Designing a minibinder for a halobacterial DUF5615 protein

The target is a DUF5615 domain-containing protein from Halobacteria.

Target sequence: MQILADTNVPDEYVSALRGDGHTVVYSRDITQLGPEASDAAITEYAESEGYAILSTDVSDFSERDATVPILVAPQDMSGGDVRAAVARLAALPFDPAETEPIWLTGL

The starting binder, a helical design of 67 residues: SQRDENLLFLAVNLAETIKQQRERGRKASEKIKEKVREAVKKIKKSDDPKVQEKFKKVEDEIEKVLQ

Computed backbone of the complex, before any changes:
Amino acid sequence: MQILADTNVPDEYVSALRGDGHTVVYSRDITQLGPEASDAAITEYAESEGYAILSTDVSDFSERDATVPILVAPQDMSGGDVRAAVARLAALPFDPAETEPIWLTGL
Amino acid sequence: SQRDENLLFLAVNLAETIKQQRERGRKASEKIKEKVREAVKKIKKSDDPKVQEKFKKVEDEIEKVLQ
Repeated sequence: MQILADTNVPDEYVSALRGDGHTVVYSRDITQLGPEASDAAITEYAESEGYAILSTDVSDFSERDATVPILVAPQDMSGGDVRAAVARLAALPFDPAETEPIWLTGL
Repeated sequence: SQRDENLLFLAVNLAETIKQQRERGRKASEKIKEKVREAVKKIKKSDDPKVQEKFKKVEDEIEKVLQ
């Protein structure tokens, strides 16, 4: 999976997802975006390049009609929890595209 | 079974999504609610005692978010 991580995503999450073979890139490292890009700019880039968006703050993307998955992982999760959540979503016949942001933690 | 455990995890994560959107004054789509209902229906039919035990702990909260 291609994943565009918001600036505040812990390195632990990115490392864990890369360990499962995902392509994970921080939005701050994208030349067209940089560290101060708006949520709209991040979303447009993700849509044009086929990235799912990973965020720790649901309010950043909660009001968007994105055509790519938006995954929410609060900062108190472990990298292992994030990795397992993404793997489980990908293993089911479920298309998260065109859905609301998906919270990666449980009840 | 692994399939039944993955279905329970999906139902829990999607129910959490519905709960979080509701707490922010937003309506969850009927599409996401229907996916939770479908998963719950399959989970209720599971003969896996580990899955049933875990489901019993979260069942009331899931039904509450579907209202």

The site lies mainly on the helices and loops between target A85 and L107, together with nearby V58 and S62 to R64. Every structure here is computed, and each verdict on binding comes from assessing a modelled interface, with nothing measured. The starting binder has no reliable placement on the target and serves as our first working design, the best so far, from which each candidate is made and against which it is judged.

1. Q: Can you tell me whether L10W, N13K, K19M and K35Y together compromise binding? A: Yes, predicted binding suffers. The first three mutations alter size and charge along binder helix 1, and the fourth puts an aromatic ring on helix 2. Neither design docks convincingly, so contacts cannot explain the decline.

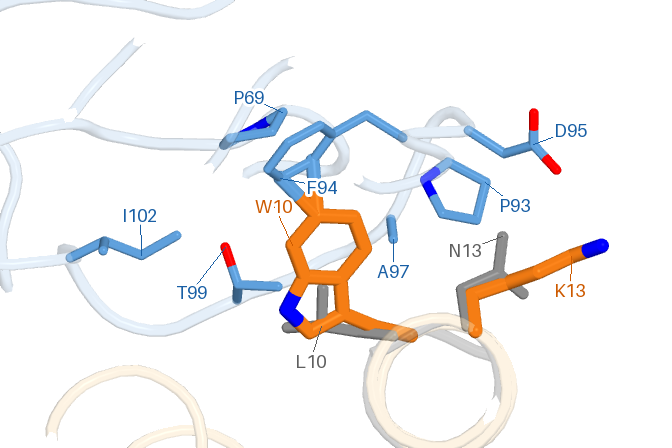
Binder L10W and N13K near target P93, F94, T99 and I102, with the old binder laid onto the new pose, old side chains gray, new ones orange and target residues blue. Dashes in these pictures mark polar contacts in a single prediction; only those that persist from model to model count as bonds in the text.

2. Q: What happens to affinity when L10H and E16N enter the binder? A: Predicted affinity falls. Helix 1 trades a hydrophobic leucine and an acidic glutamate for two polar side chains. The placement remains uncertain, and we cannot assign the loss to either mutation.

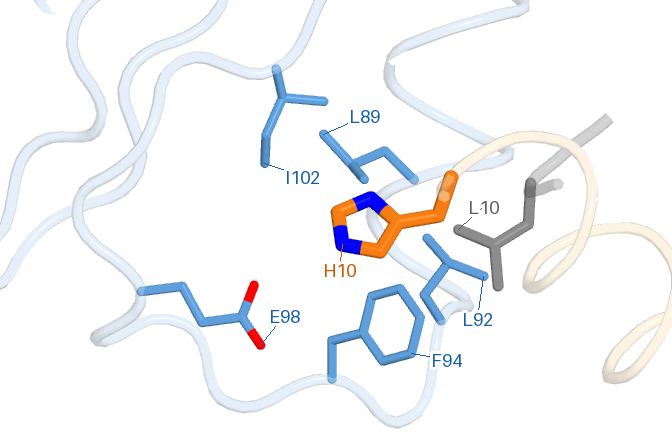
Binder L10H with target L89, L92, F94, E98 and I102.

3. Q: Do E16R and A28P do anything to binding at all? A: Yes, they are predicted to weaken it. One reverses a charge on helix 1, and the other puts a rigid proline in the following loop. There is still no trustworthy interface to interpret, and we keep the starting binder.

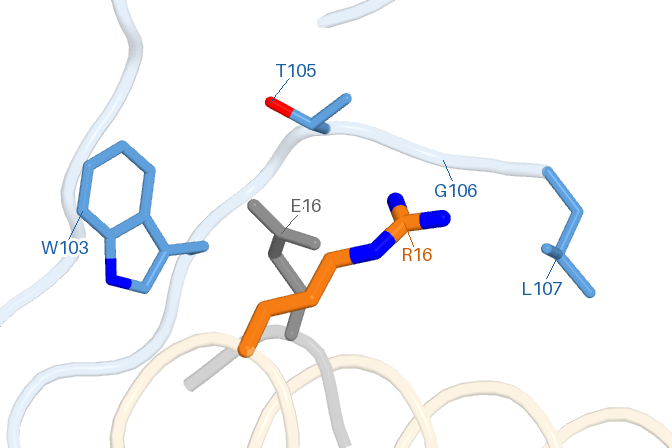
Binder E16R with target W103, T105, G106 and L107.

4. Q: Does the candidate with E5Y, N13M, K35Y and V65A show enhanced affinity over the working design? A: Yes, modelled affinity is greatly enhanced, and a definite pose emerges. On binder helix 1, M13 nestles among target L89, F94, I102 and T105. On helix 2, Y35 rests against target F94 and T99 and hydrogen-bonds to E98 and the D95 backbone. Flexible methionine and aromatic tyrosine plausibly suit this largely hydrophobic patch, although K35Y did not rescue candidate 1. Binder Y5 and A65, on helices 1 and 3, make no consistent contact. No mutation is isolated, and all four carry forward.

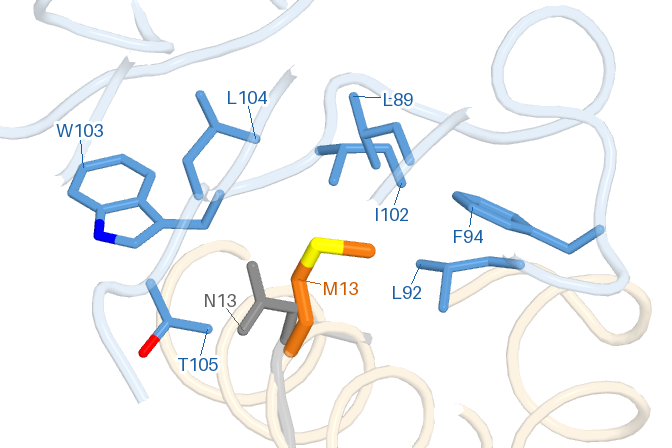
Binder N13M with target L89, F94, I102 and T105.

5. Q: Tell me, does N6E compromise binding? A: Yes, in the prediction it does. On helix 1, binder N6 lies against target L92, whereas glutamate only grazes A91 and L92. Binder M13 also loses target F94, while binder R3 gains target P93. A charge may be poorly accommodated beside those nonpolar side chains, and N6 stays.

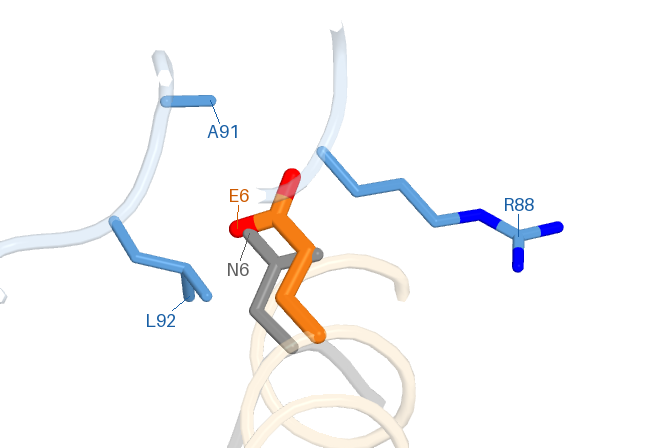
Binder N6E with target R88, A91 and L92.

6. Q: What happens to affinity when V58Y is introduced into the binder? A: Computed affinity drops sharply. Binder V58, on helix 3, has no lasting contact with the target, yet with tyrosine there the binder no longer docks reliably. Lost contacts at this position cannot be the explanation; perhaps the large ring disturbs how the binder's helices fit together.

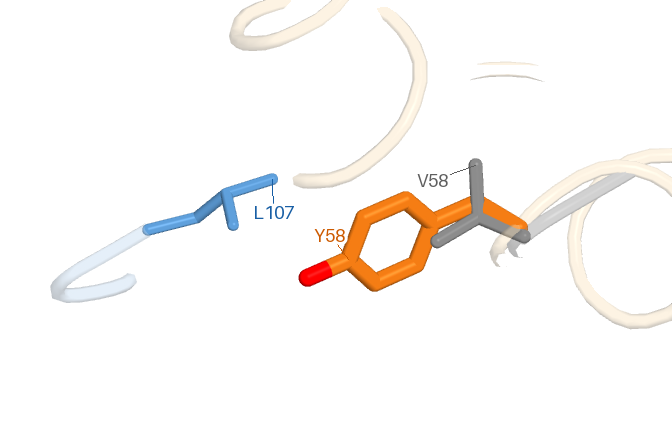
Binder V58Y near target L107, with the candidate laid onto the earlier pose.

7. Q: Does pairing N6E with Q21N do anything to binding? A: Not really, predicted binding is about level. Binder E6 gives up packing against target L92 and this time forms a salt bridge with R88. Farther along helix 1, Q21 leaned on target E100, while the shorter N21 hydrogen-bonds to the P101 backbone and touches W103. Since N6E alone was unfavorable, Q21N appears to offset its cost. The working design is unchanged.

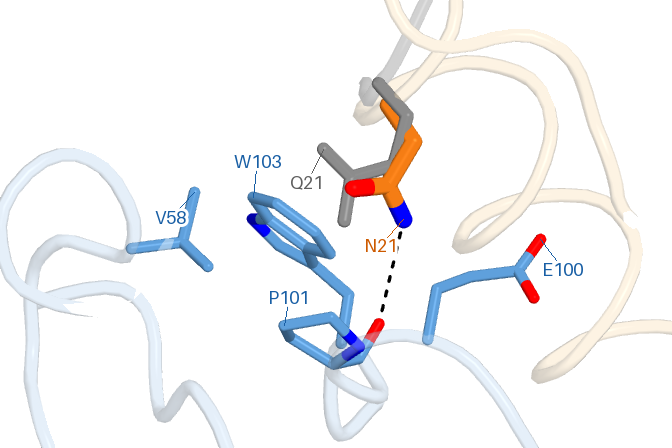
Binder Q21N with target V58, E100, P101 and W103.

8. Q: Does combining Q21N with K54L enhance affinity over the working design? A: Yes, by a large predicted margin. Binder N21 keeps the contact with target E100 and adds a hydrogen bond to the P101 backbone, which the shorter amide seems well placed to reach. On helix 3, L54 just brushes target L107, where lysine had no regular partner. Binder L8, L10 and K31 gain target L107, R88 and F94 respectively, while binder F9 leaves A85, L92 and T105. The gain belongs to the pair, and both mutations are kept.

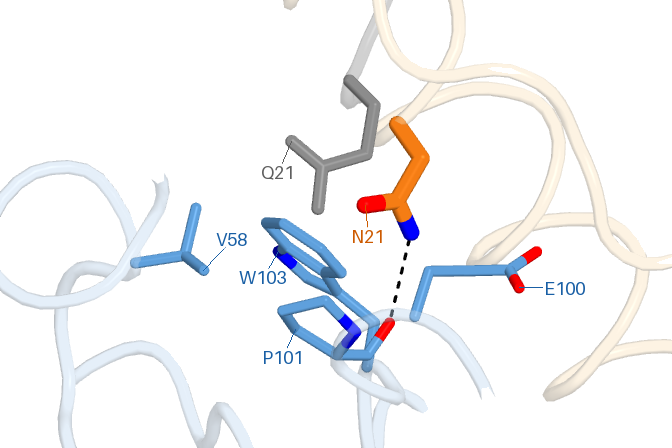
Binder Q21N alongside target E100, P101, W103 and V58.

9. Q: Can you tell me whether binder V58Y compromises binding in this new background? A: Yes, modelled binding is severely compromised. Valine only skims target L107, and tyrosine presses against it. However, the contacts just gained by binder L8, L10 and K31 vanish, and F9 returns to its former partners. Both attempts suggest that tyrosine is too bulky here, even when it adds a contact of its own.

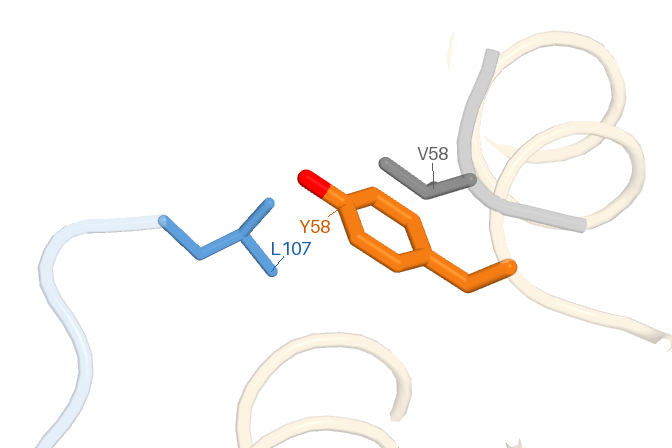
Binder V58Y with target L107.

10. Q: What becomes of affinity with K31R and Y35K? A: It falls steeply in the prediction. On helix 2, binder K31 lies along target F94 and forms a salt bridge with E98, while Y35 covers L92, P93 and F94. The candidate has no dependable pose. Arginine preserves the charge, so losing the aromatic ring is the likelier cause, but the two mutations are not tested separately.

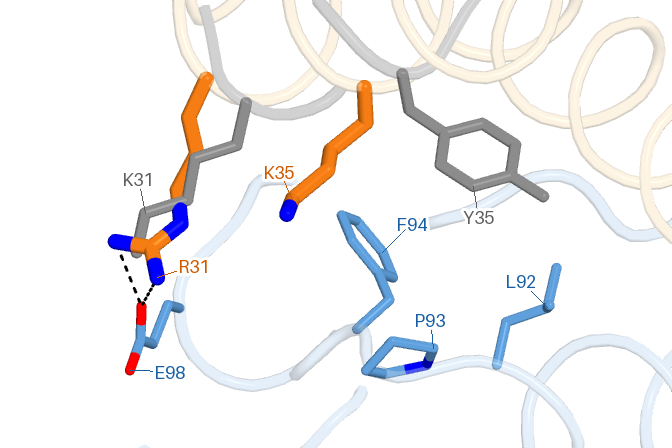
Binder K31R and Y35K with target L92, P93, F94 and E98.

11. Q: Does S29A affect binding at all? A: Yes, it greatly weakens predicted binding. Binder S29, in the loop between helices 1 and 2, hydrogen-bonds through its backbone to target E100. Alanine has the same backbone, yet the docking becomes uncertain. We may infer that the serine hydroxyl helps hold the loop in position, although the backbone bond alone does not show this.

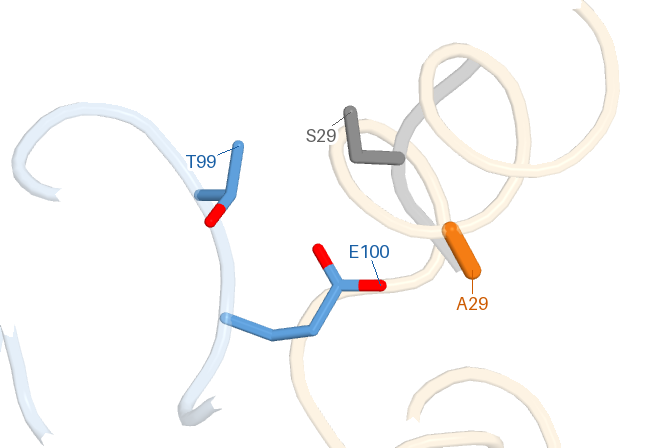
Binder S29A near target T99 and E100, with the candidate overlaid on the earlier pose.

12. Q: Does the M13W and S29Y candidate show higher affinity than the working design? A: No, its expected affinity is much diminished. Binder M13 fits among target L89, I102 and L104, and S29 ties the loop to target E100. With both replaced, no credible placement remains. Tryptophan may overfill the hydrophobic patch, but removing serine was already costly and could suffice.

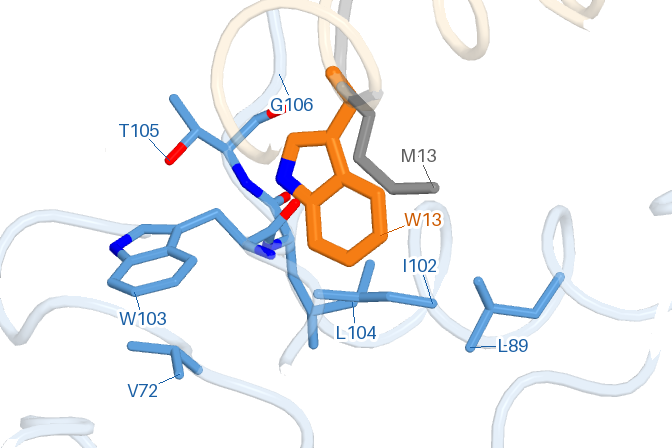
Binder M13W near target V72, L89, I102 and L104, with the candidate overlaid on the earlier pose.

13. Q: Tell me, do F9A and K31E compromise binding? A: Yes, computed binding is far poorer. On helix 1, binder F9 contacts target R88 and L107, while K31 on helix 2 pairs with target E98. The candidate cannot be placed with confidence. Glutamate would turn that attraction into repulsion, a plausible cause, though this pair alone cannot separate it from removal of the ring.

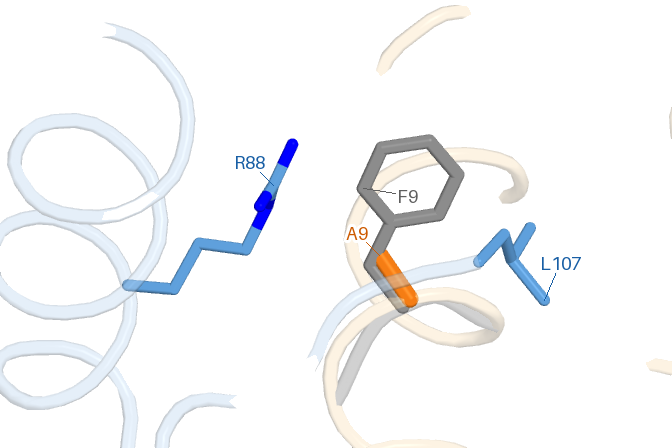
Binder F9A near target R88 and L107, with the candidate set on the earlier pose.

14. Q: What happens to affinity when we introduce A28N and I32L? A: Predicted affinity falls a long way. In the loop, binder N28 grazes target E100 just as alanine did. On helix 2, L32 keeps target T99 and E100 but loses isoleucine's contact with F94. The pose shifts: binder L8 and F9 leave target L107, binder N6 and L7 meet L92, and binder L10 moves from R88 to F94. Isoleucine's branching may matter for the fit, though an effect of asparagine on the loop remains possible.

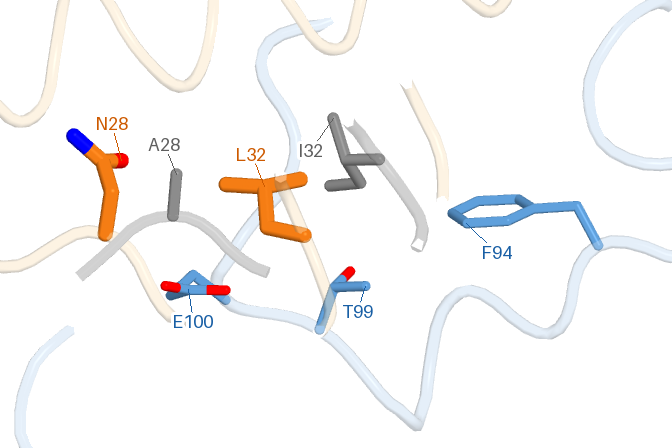
Binder A28N and I32L with target F94, T99 and E100.

15. Q: Does F9A by itself do anything to binding? A: Yes, it strengthens modelled binding. Alanine still touches target R88 and L107, while binder Y5 now reaches L107 and binder V12 meets G106. A smaller side chain probably lets helix 1 settle more closely. This also points to K31E as the liability in candidate 13. F9A joins the working design.

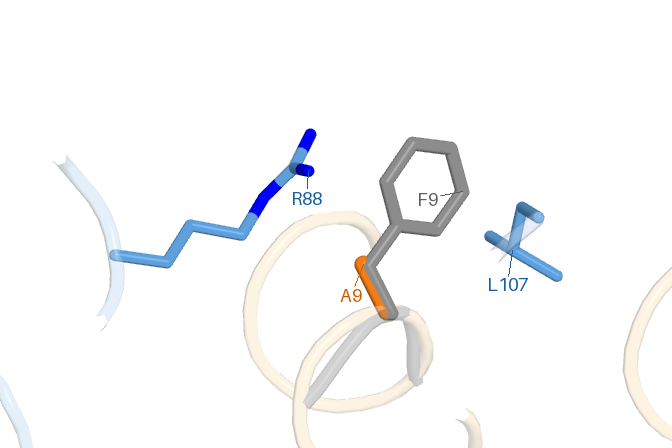
Binder F9A with target R88 and L107.

16. Q: Does the A9P candidate improve on the affinity of the working design? A: No, predicted affinity is diminished. Proline retains target R88 but loses L107. Binder Y5 also loses L107, and N6 loses its hydrogen bond to R88, although binder L14 gains target F94. Proline lacks the backbone hydrogen that a regular helix needs, so it may distort this stretch.

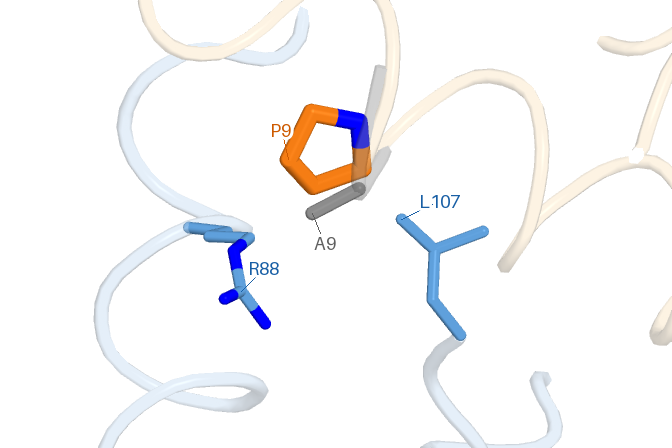
Binder A9P with target R88 and L107.

17. Q: Can you tell me whether Y5E, which restores the starting residue, compromises binding? A: Yes, the predicted loss is large. Binder Y5 rests on target L107, whereas glutamate finds no stable partner. Binder N6 and L10 exchange target R88 for L92 and F94 respectively, and binder N21 loses its packing against E100. The ring, which had no consistent contact when first introduced, now appears to anchor this end of helix 1. We keep Y5.

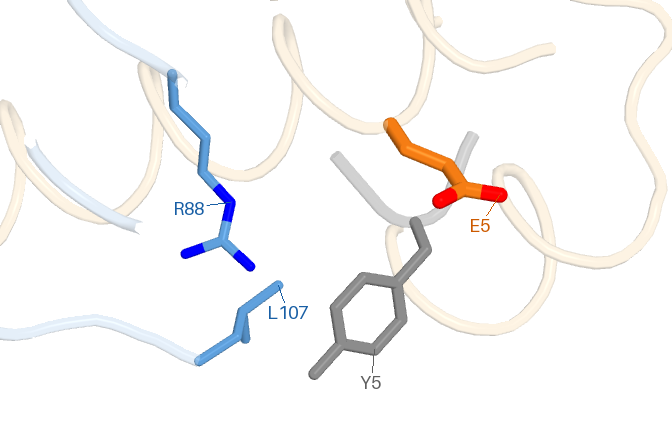
Binder Y5E with target R88 and L107.

The best design overall is candidate 15, carrying E5Y, F9A, N13M, Q21N, K35Y, K54L and V65A. Its interface is modelled with confidence, and it is predicted to bind far better than the starting binder.

Final sequence: SQRDYNLLALAVMLAETIKQNRERGRKASEKIKEYVREAVKKIKKSDDPKVQELFKKVEDEIEKALQ

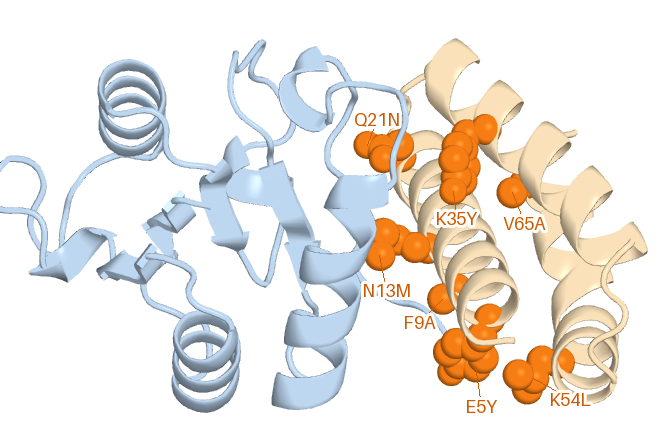
The whole final complex, with the target pale blue, the binder pale orange and side chains that differ from the start as orange spheres.

So what does this target want from a binder? Along helix 1, the predictions favor a largely hydrophobic face with well-matched sizes: tyrosine at 5 against target L107, a small, helix-friendly alanine at 9 beside R88 and L107, and methionine at 13 among A85, L89, I102 and L104. Binder L8, L10 and V12 extend that face. Polar groups complete it, with binder N6 bonding to target R88, and binder T17, N21 and the loop residue R26 bonding to the target backbone at W103, P101 and S62 respectively. Binder Q20 and R24 lie against target W103.

In the loop and helix 2, the predictions favor serine at 29 for hydrogen bonds to target E100, a positive lysine at 31 opposite E98, and isoleucine at 32 and tyrosine at 35 around F94. The preferences at binder 5, 9 and 29 rest on single mutations, while those at 13, 21, 31, 32 and 35 come from combinations and are less certain.

The predictions disfavor glutamate at binder 5, at 6 when introduced alone, and probably at 31, as well as proline at 9, alanine at 29 and a bulky tyrosine at 58.